# Editing a minibinder against arylmalonate decarboxylase

The target was arylmalonate decarboxylase from Bordetella bronchiseptica.

Target sequence: MQQASTPTIGMIVPPAAGLVPADGARLYPDLPFIASGLGLGSVTPEGYDAVIESVVDHARRLQKQGAAVVSLMGTSLSFYRGAAFNAALTVAMREATGLPCTTMSTAVLNGLRALGVRRVALATAYIDDVNERLAAFLAEESLVPTGCRSLGITGVEAMARVDTATLVDLCVRAFEAAPDSDGILLSCGGLLTLDAIPEVERRLGVPVVSSSPAGFWDAVRLAGGGAKARPGYGRLFDES

Starting binder sequence: SEEEDDNRLKFATLILKTLFYLASKVNNGKKPTDKDQDDFYKKYGPKYLKGSDDPAVKAAFRRLWDNLYRRLKAQQ

Backbone model:
């Protein structure tokens, strides 16, 4: 580490347990992450509405625990009311903490743009209402969603049980439906996608951006320390 | 200070409540009226905004409200 002190990265996470997602230890084993749990009840707009107002309280808690930056580590939580809402939510987090803040939706956008992806095939865990909101959000941000294949999951804990083979198949099906896509978004922060990303990229030859890995990538960049992820987790980390 | 931190959190909370209210209006194809804004301010201003009875503070909130509405409307 070149820095005299390593900035602590604060993460607001959907499950009540408030655990740092496992991706962090795999991607950035030497960085200090802390988390605060929202207690999201379901992966639906109604579930998001039930917890979204508490985001600033969780951001303040992380600031008091010594976070140097705060990320809202929920993709649909940040995109479900559109791009202007995501931006204003970020402003509210910064107001509450005085810290640099980001969201997982912003992280996904930054990741897609860093890899030059404009036409994006969607592979998601979401129900169709949430998929429609994701497509609208990306369109508002000048990306072109090319189609969607999804798992239709509403249970927060069920996300972590989706195996790598299912995720690879989902991405392949999404891409093959629109093979002129520039890349794939594998969306939902609760999915465990790190093993799927390099396999999909190897098989299809296009980049994959996934919610939780992008969230870590973006928050670490926001912290400004120059830290790099371990290699081998996909083009986002190896090429950007 | 602890008082300064508490006021900052209250203001951040007000921003979210305002955002939620305005996003709902826009999503339903509605434009908020001056009465809507006054009613909202009466309901939430005293709790979340230091100096909410000061005309200058109220004017600043109205600018925030108008800016948030404009941004949300432009994204349709």
């Amino acid at each position: 580490m070149q820095q005299a002190s390593t900035p602590t990265i604060g993460m607001i996470v959907p499950p009540a347990a408030g655990l740092v997602p496992a991706d962090g230890a795999r991607l950035y084993p030497d960085l200090p992450f802390i988390a605060s749990g929202l207690g999201l009840g379901s992966v639906t707009p109604e579930g998001y509405d039930a917890v979204i107002e508490s985001v600033v309280d969780h951001a303040r808690r992380l600031q008091k625990q010594g976070a140097a930056v705060v990320s809202l580590m929920g993709t649909s939580l940040s995109f479900y009311r559109g791009a202007a809402f995501n931006a204003a939510l970020t402003v509210a987090m910064r107001e509450a903490t005085g810290l640099p803040c980001t969201t997982m939706s912003t992280a996904v956008l930054n990741g897609l743009r860093a890899l030059g992806v404009r036409r994006v095939a969607l592979a998601t865990a979401y129900i169709d209402d949430v998929n429609e909101r994701l497509a609208a959000f990306l369109a508002e941000e000048s990306l072109v969603p090319t189609g969607c294949r999804s798992l239709g999951i509403t249970g927060v804990e069920a996300m972590a049980r989706v195996d790598t083979a299912t995720l690879v198949d989902l991405c392949v099906r999404a891409f093959e439906a629109a093979p002129d896509s520039d890349g794939i978004l594998l969306s939902c922060g609760g999915l465990l996608t790190l093993d799927a990303i390099p396999e999909v990229e190897r098989r299809l030859g296009v980049p994959v951006v996934s919610s939780s890995p992008a969230g870590f990538w973006d928050a670490v960049r926001l912290a400004g320390g120059g830290a790099k992820a371990r290699p081998g987790y996909g083009r986002l980390f190896d090429e950007s | 200070s602890e008082e300064e931190d508490d006021n900052r959190l209250k203001f951040a909370t007000l921003i979210l409540k305002t955002l939620f209210y305005l996003a709902s209006k826009v999503n339903n194809g509605k434009k908020p009226t001056d009465k809507d804004q006054d009613d909202f301010y009466k309901k939430y201003g005293p709790k979340y905004l230091k100096g909410s009875d000061d005309p200058a503070v109220k004017a600043a909130f109205r600018r925030l409200w108008d800016n948030l509405y404009r941004r949300l409307k432009a994204q349709q």

All structures and binding outcomes here were computed predictions, with no experiment behind them.

## 1. L16Y and Q75W

Against the starting baseline, L16Y with Q75W was predicted to lose heavily on binding. In binder helix 1, L16 had rested against target E53, V56, L89 and A92, while Q75 in helix 3 had met target A84. The edited binder could not be placed reliably. Crowding by the larger rings was plausible, but neither edit could be singled out.

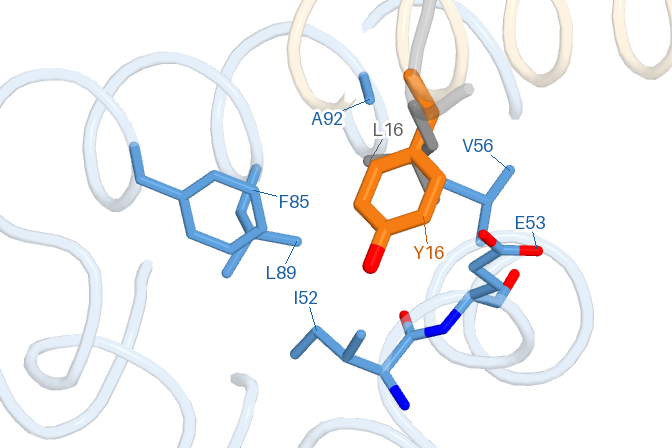
L16Y near target E53, V56, L89 and A92, with the old side chain gray, the new one orange and target residues blue. Each close-up shows one of several predicted models, with close polar atoms joined by dashes; the discussion ignores those that don't recur across predictions.

## 2. A12G and L19F

Predicted binding improved greatly after A12G and L19F, both in helix 1. F19 kept the leucine's contacts with target F85 and A88 and added A84, suggesting that a ring covered this nonpolar patch better. A12 had pressed against target V56, E95 and A96, whereas G12 only grazed the surface, perhaps letting the helix settle differently. Their contributions could not be separated, and both edits entered the baseline.

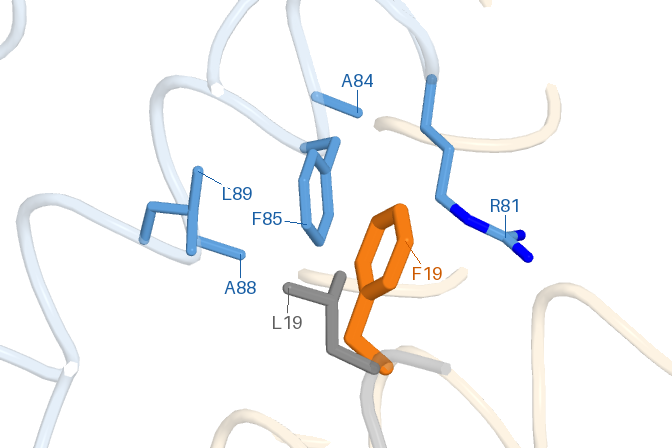
L19F beside target A84, F85 and A88.

## 3. R71L and Q75L

The computed binding call for R71L with Q75L, both in helix 3, was a loss. L71 sat more fully against target A84 and A87 than arginine had. L75 touched target A83 and A84 but gave up glutamine's hydrogen bond to the A84 backbone. The extra nonpolar contact apparently did not repay that bond, and the baseline stayed.

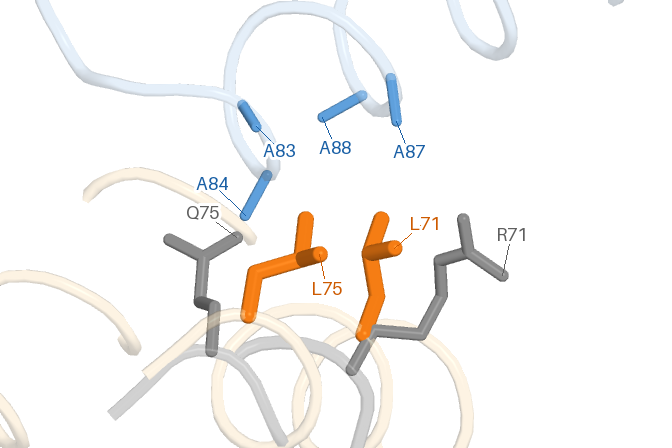
R71L and Q75L near target A83, A84 and A87, with the old binder laid onto the new pose.

## 4. F11R and K25M

For F11R with K25M, both in helix 1, the predicted binding verdict was favorable. F11 had laid a nonpolar ring against the acidic target E95, and R11 formed a salt bridge with it instead. Binder position 25 made no lasting target contact as either residue. The charge pairing was the likelier explanation, though it was never tested alone. Both edits were carried forward.

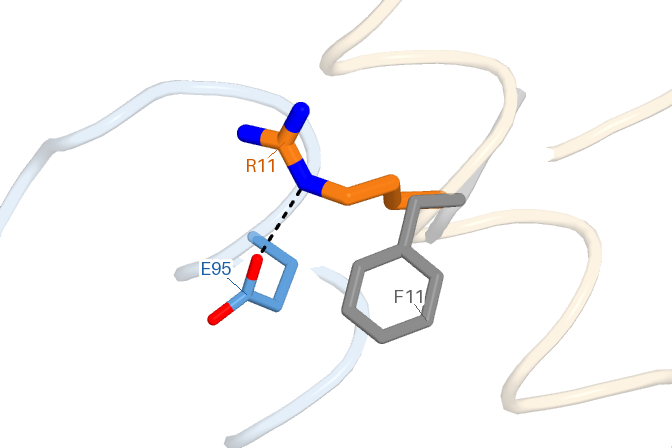
F11R beside target E95.

## 5. E2W

The predicted outcome of E2W was a slight loss of affinity. At the start of helix 1, E2 had formed a salt bridge with target K64. Tryptophan still leaned on that lysine but could not complement its charge, which probably explained the small cost. The edit was dropped.

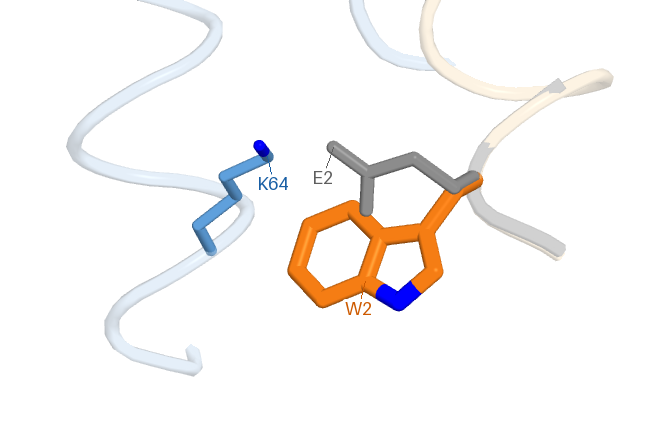
E2W beside target K64.

## 6. R71Q and Q75V

Following R71Q and Q75V, modelled affinity decreased relative to the baseline. Q71 still reached target A84 but no longer A87. V75 retained only target E140, losing glutamine's hydrogen bonds to the backbone of target A83 and A84. Backbone groups at the start of a helix, as here, often need a polar partner, which valine's side chain could not supply. Neither edit was kept.

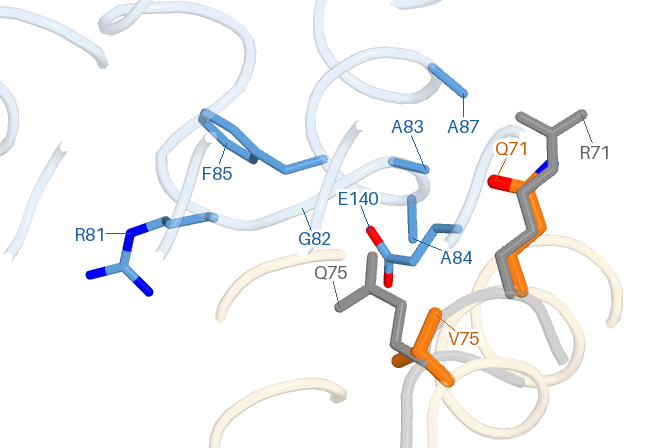
R71Q and Q75V near target A83, A84, A87 and E140.

## 7. Q75Y

Against the baseline, Q75Y was expected to lose narrowly on binding. Tyrosine lay against target A83, A84 and E140 and hydrogen-bonded to E141, but the bonds to the target backbone disappeared. The new polar contact may have offset part of that loss. Glutamine stayed.

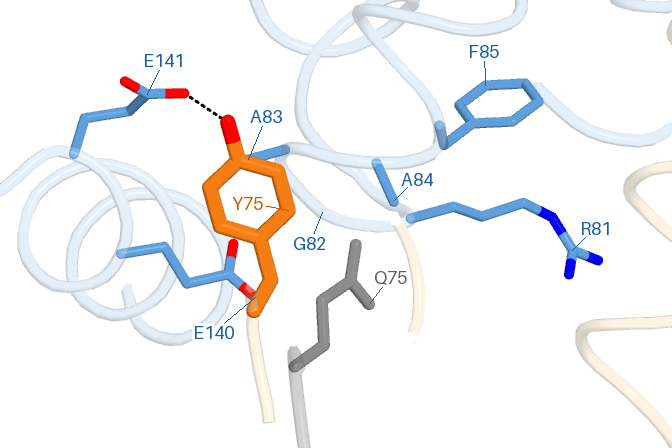
Q75Y among target A83, A84, E140 and E141.

## 8. L9Q and R11N

Predicted binding was greatly reduced after L9Q and R11N. In helix 1, L9 had covered target V56, D57 and R60; glutamine kept R60 and hydrogen-bonded to D57 but left V56. The short, neutral N11 hardly reached target E95, ending the salt bridge. Losing nonpolar cover and a charge pair together probably drove the result, and both edits were discarded.

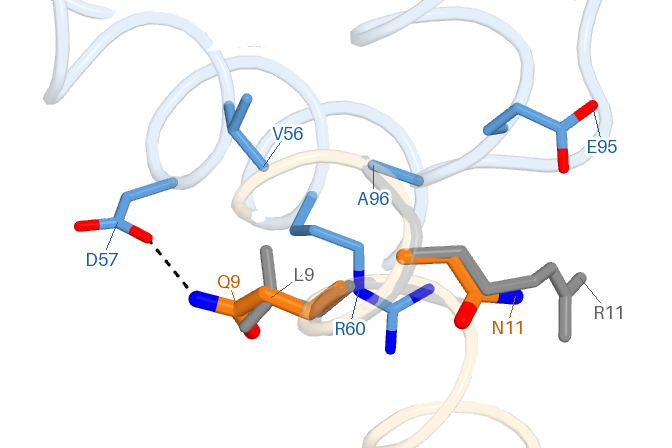
L9Q and R11N near target V56, D57, R60 and E95.

## 9. L9Q

The computed binding call for L9Q alone was a loss. Q9 again traded contact with target V56 for a hydrogen bond to D57. Such bonds compete with water and may be worth less than covering a nonpolar side chain. The milder drop than in design 8 suggested that R11N had done additional harm there. L9 remained.

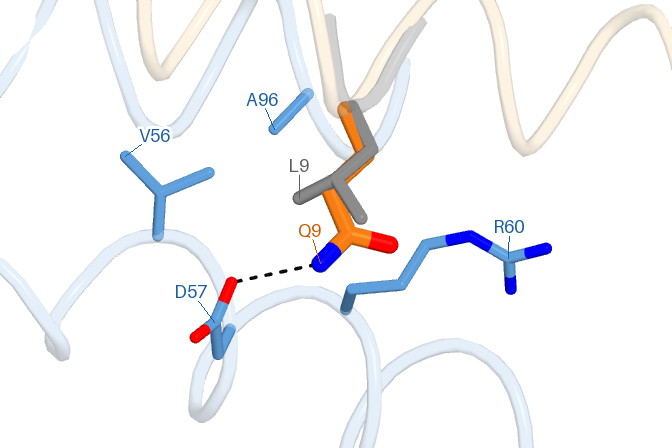
L9Q beside target V56, D57 and R60.

## 10. I15W and L72V

For I15W with L72V, the predicted binding verdict was strongly unfavorable. I15 in helix 1 had fitted against target V91, A92 and E95, and L72 in helix 3 against target A84. No dependable bound arrangement emerged, so there were no new contacts to explain the result. Tryptophan may have been too bulky, or valine too short. The baseline stood.

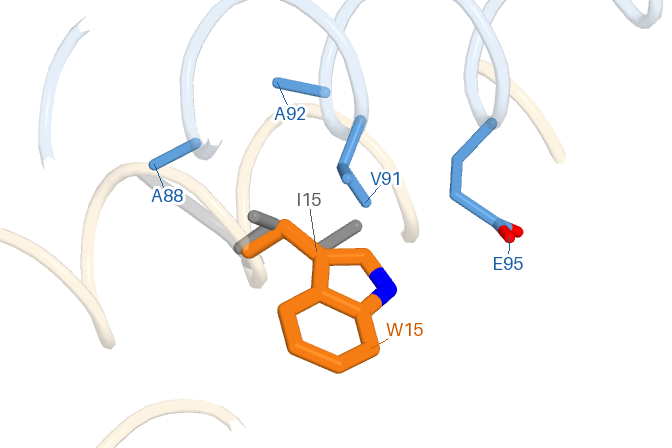
I15W near target V91, A92 and E95.

## 11. R8N and L16F

The predicted outcome of R8N with L16F, both in helix 1, was a large loss of affinity. N8 preserved the contact with target A96. F16 added target E53, V56 and F85 to leucine's L89 and A92, but binder L9, I15 and Q75 each lost packing elsewhere. The ring may have displaced its neighbors, echoing the tyrosine in design 1, although neither was tested alone. Both edits were dropped.

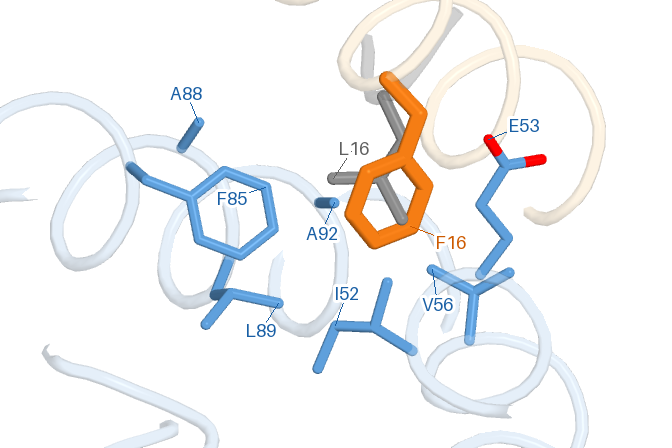
L16F among target E53, V56, F85, L89 and A92.

## 12. G12A and F20I

Following G12A and F20I in helix 1, modelled affinity fell far below the baseline. The restored methyl group at binder position 12 pressed on target V56, A92, E95 and A96. F20 had spanned target E53, R81 and F85, whereas isoleucine reached only R81. Crowding at one position, lost coverage at the other, or both could have been responsible. Neither edit was retained.

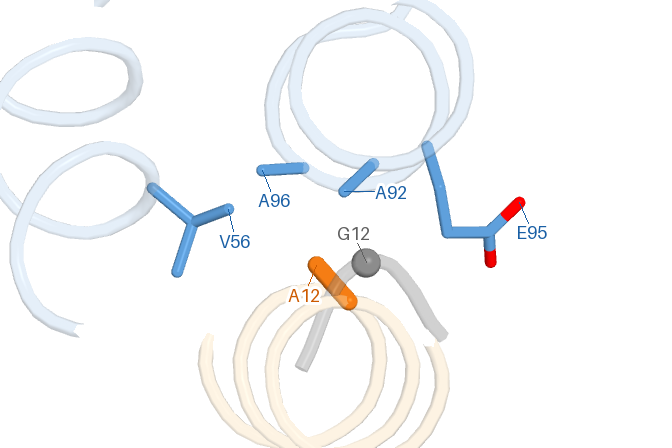
G12A facing target V56, A92, E95 and A96.

## 13. L9W and F20Q

Against the baseline, L9W with F20Q was predicted to lose by a wide margin. W9 still met target V56 and R60 and hydrogen-bonded to D57. Q20 hydrogen-bonded to target E53 but left R81 and F85, while binder R71 and L72 lost contact with target A84. The new bonds apparently could not replace the lost packing, and the baseline was unchanged.

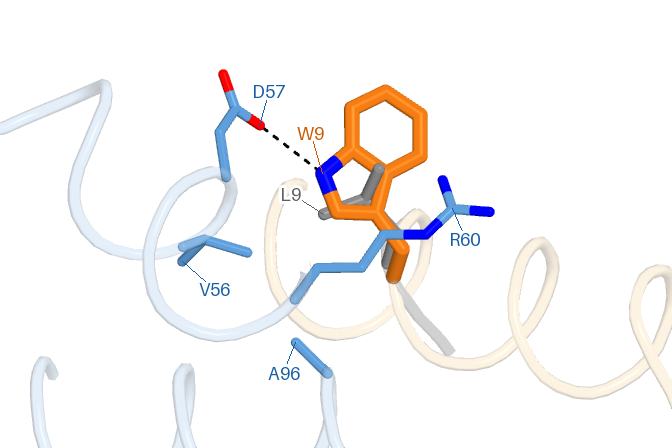
L9W beside target V56, D57 and R60.

## 14. A23E

Predicted binding improved after A23E. Alanine at this helix 1 position had made no persistent target contact. The longer, negatively charged glutamate lay along R81 in a target loop and formed a salt bridge with it, the probable source of the gain. A bridge from binder D6 to target R60 also appeared, as it had in several losing designs. A23E joined the baseline.

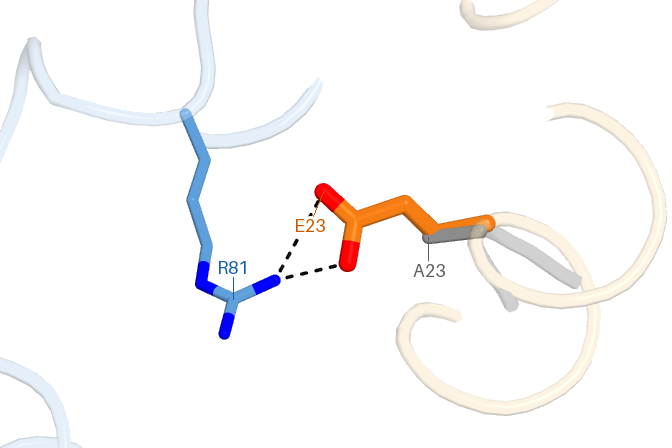
A23E beside target R81.

## 15. R71Y

The computed binding call for R71Y was essentially no change. Tyrosine rested on target A84 and A87 just as arginine had. These alanines offered no charged partner, so a ring and arginine's long stem may have served equally well. R71 stayed.

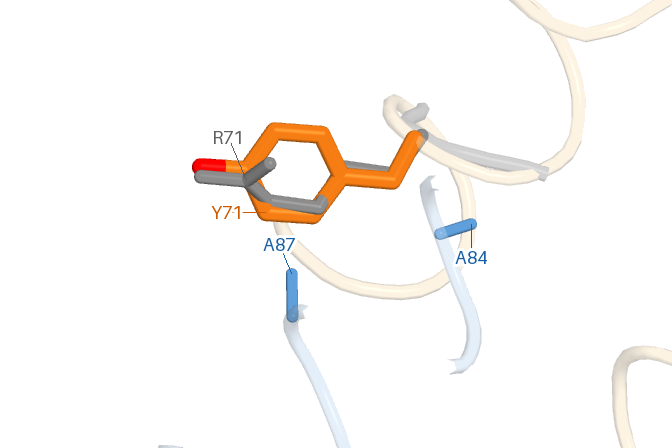
R71Y beside target A84 and A87.

## 16. T13Q and F20L

For T13Q with F20L, both in helix 1, the predicted binding verdict was about neutral. T13 had only brushed target V56, and Q13 hydrogen-bonded to target D57. L20 kept target E53 and R81 but lost F85. A gain and a loss may have cancelled, or both edits may have mattered little. Neither was adopted.

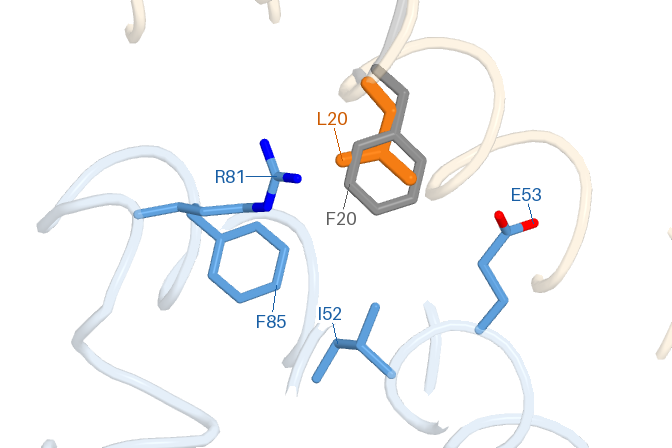
F20L near target E53, R81 and F85.

## The best design and what the predictions favored

Design 14 was the best overall, carrying F11R, A12G, L19F, A23E and K25M. It was predicted to bind far better than the start, with a confidently modelled interface.

Final binder sequence: SEEEDDNRLKRGTLILKTFFYLESMVNNGKKPTDKDQDDFYKKYGPKYLKGSDDPAVKAAFRRLWDNLYRRLKAQQ

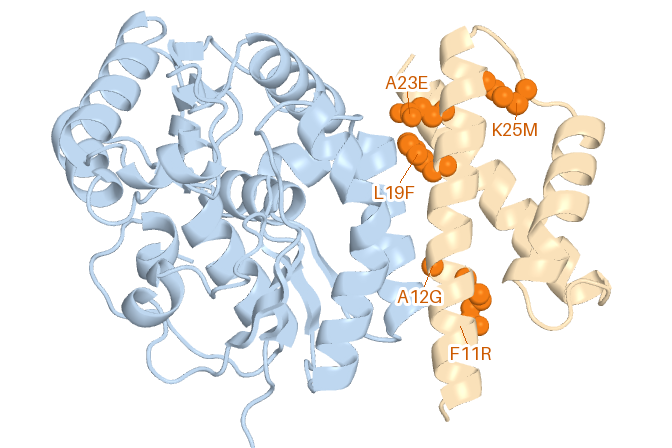
The final complex, with the target pale blue, the binder pale orange and side chains that differ from the start as orange spheres.

Along binder helix 1, the predictions favored a nonpolar face: L9 on target V56, I15 and L16 around target A92, and F19 and F20 around target F85. Glycine at 12 was favored together with F19, and leucine at 20 was tolerated alongside Q13. Around this face they favored complementary charges, with binder R11 opposite target E95, binder E23 opposite target R81 and, more weakly, binder E2 near target K64. In helix 3, they preferred glutamine at 75 to bond with the target backbone at A83 and A84, while position 71 accepted arginine or tyrosine.

The predictions argued against a polar glutamine at binder position 9. On the less certain evidence of paired edits, they also disfavored aromatic bulk at 15 or 16, a short neutral residue at 11, isoleucine or glutamine at 20, and purely nonpolar side chains at 75.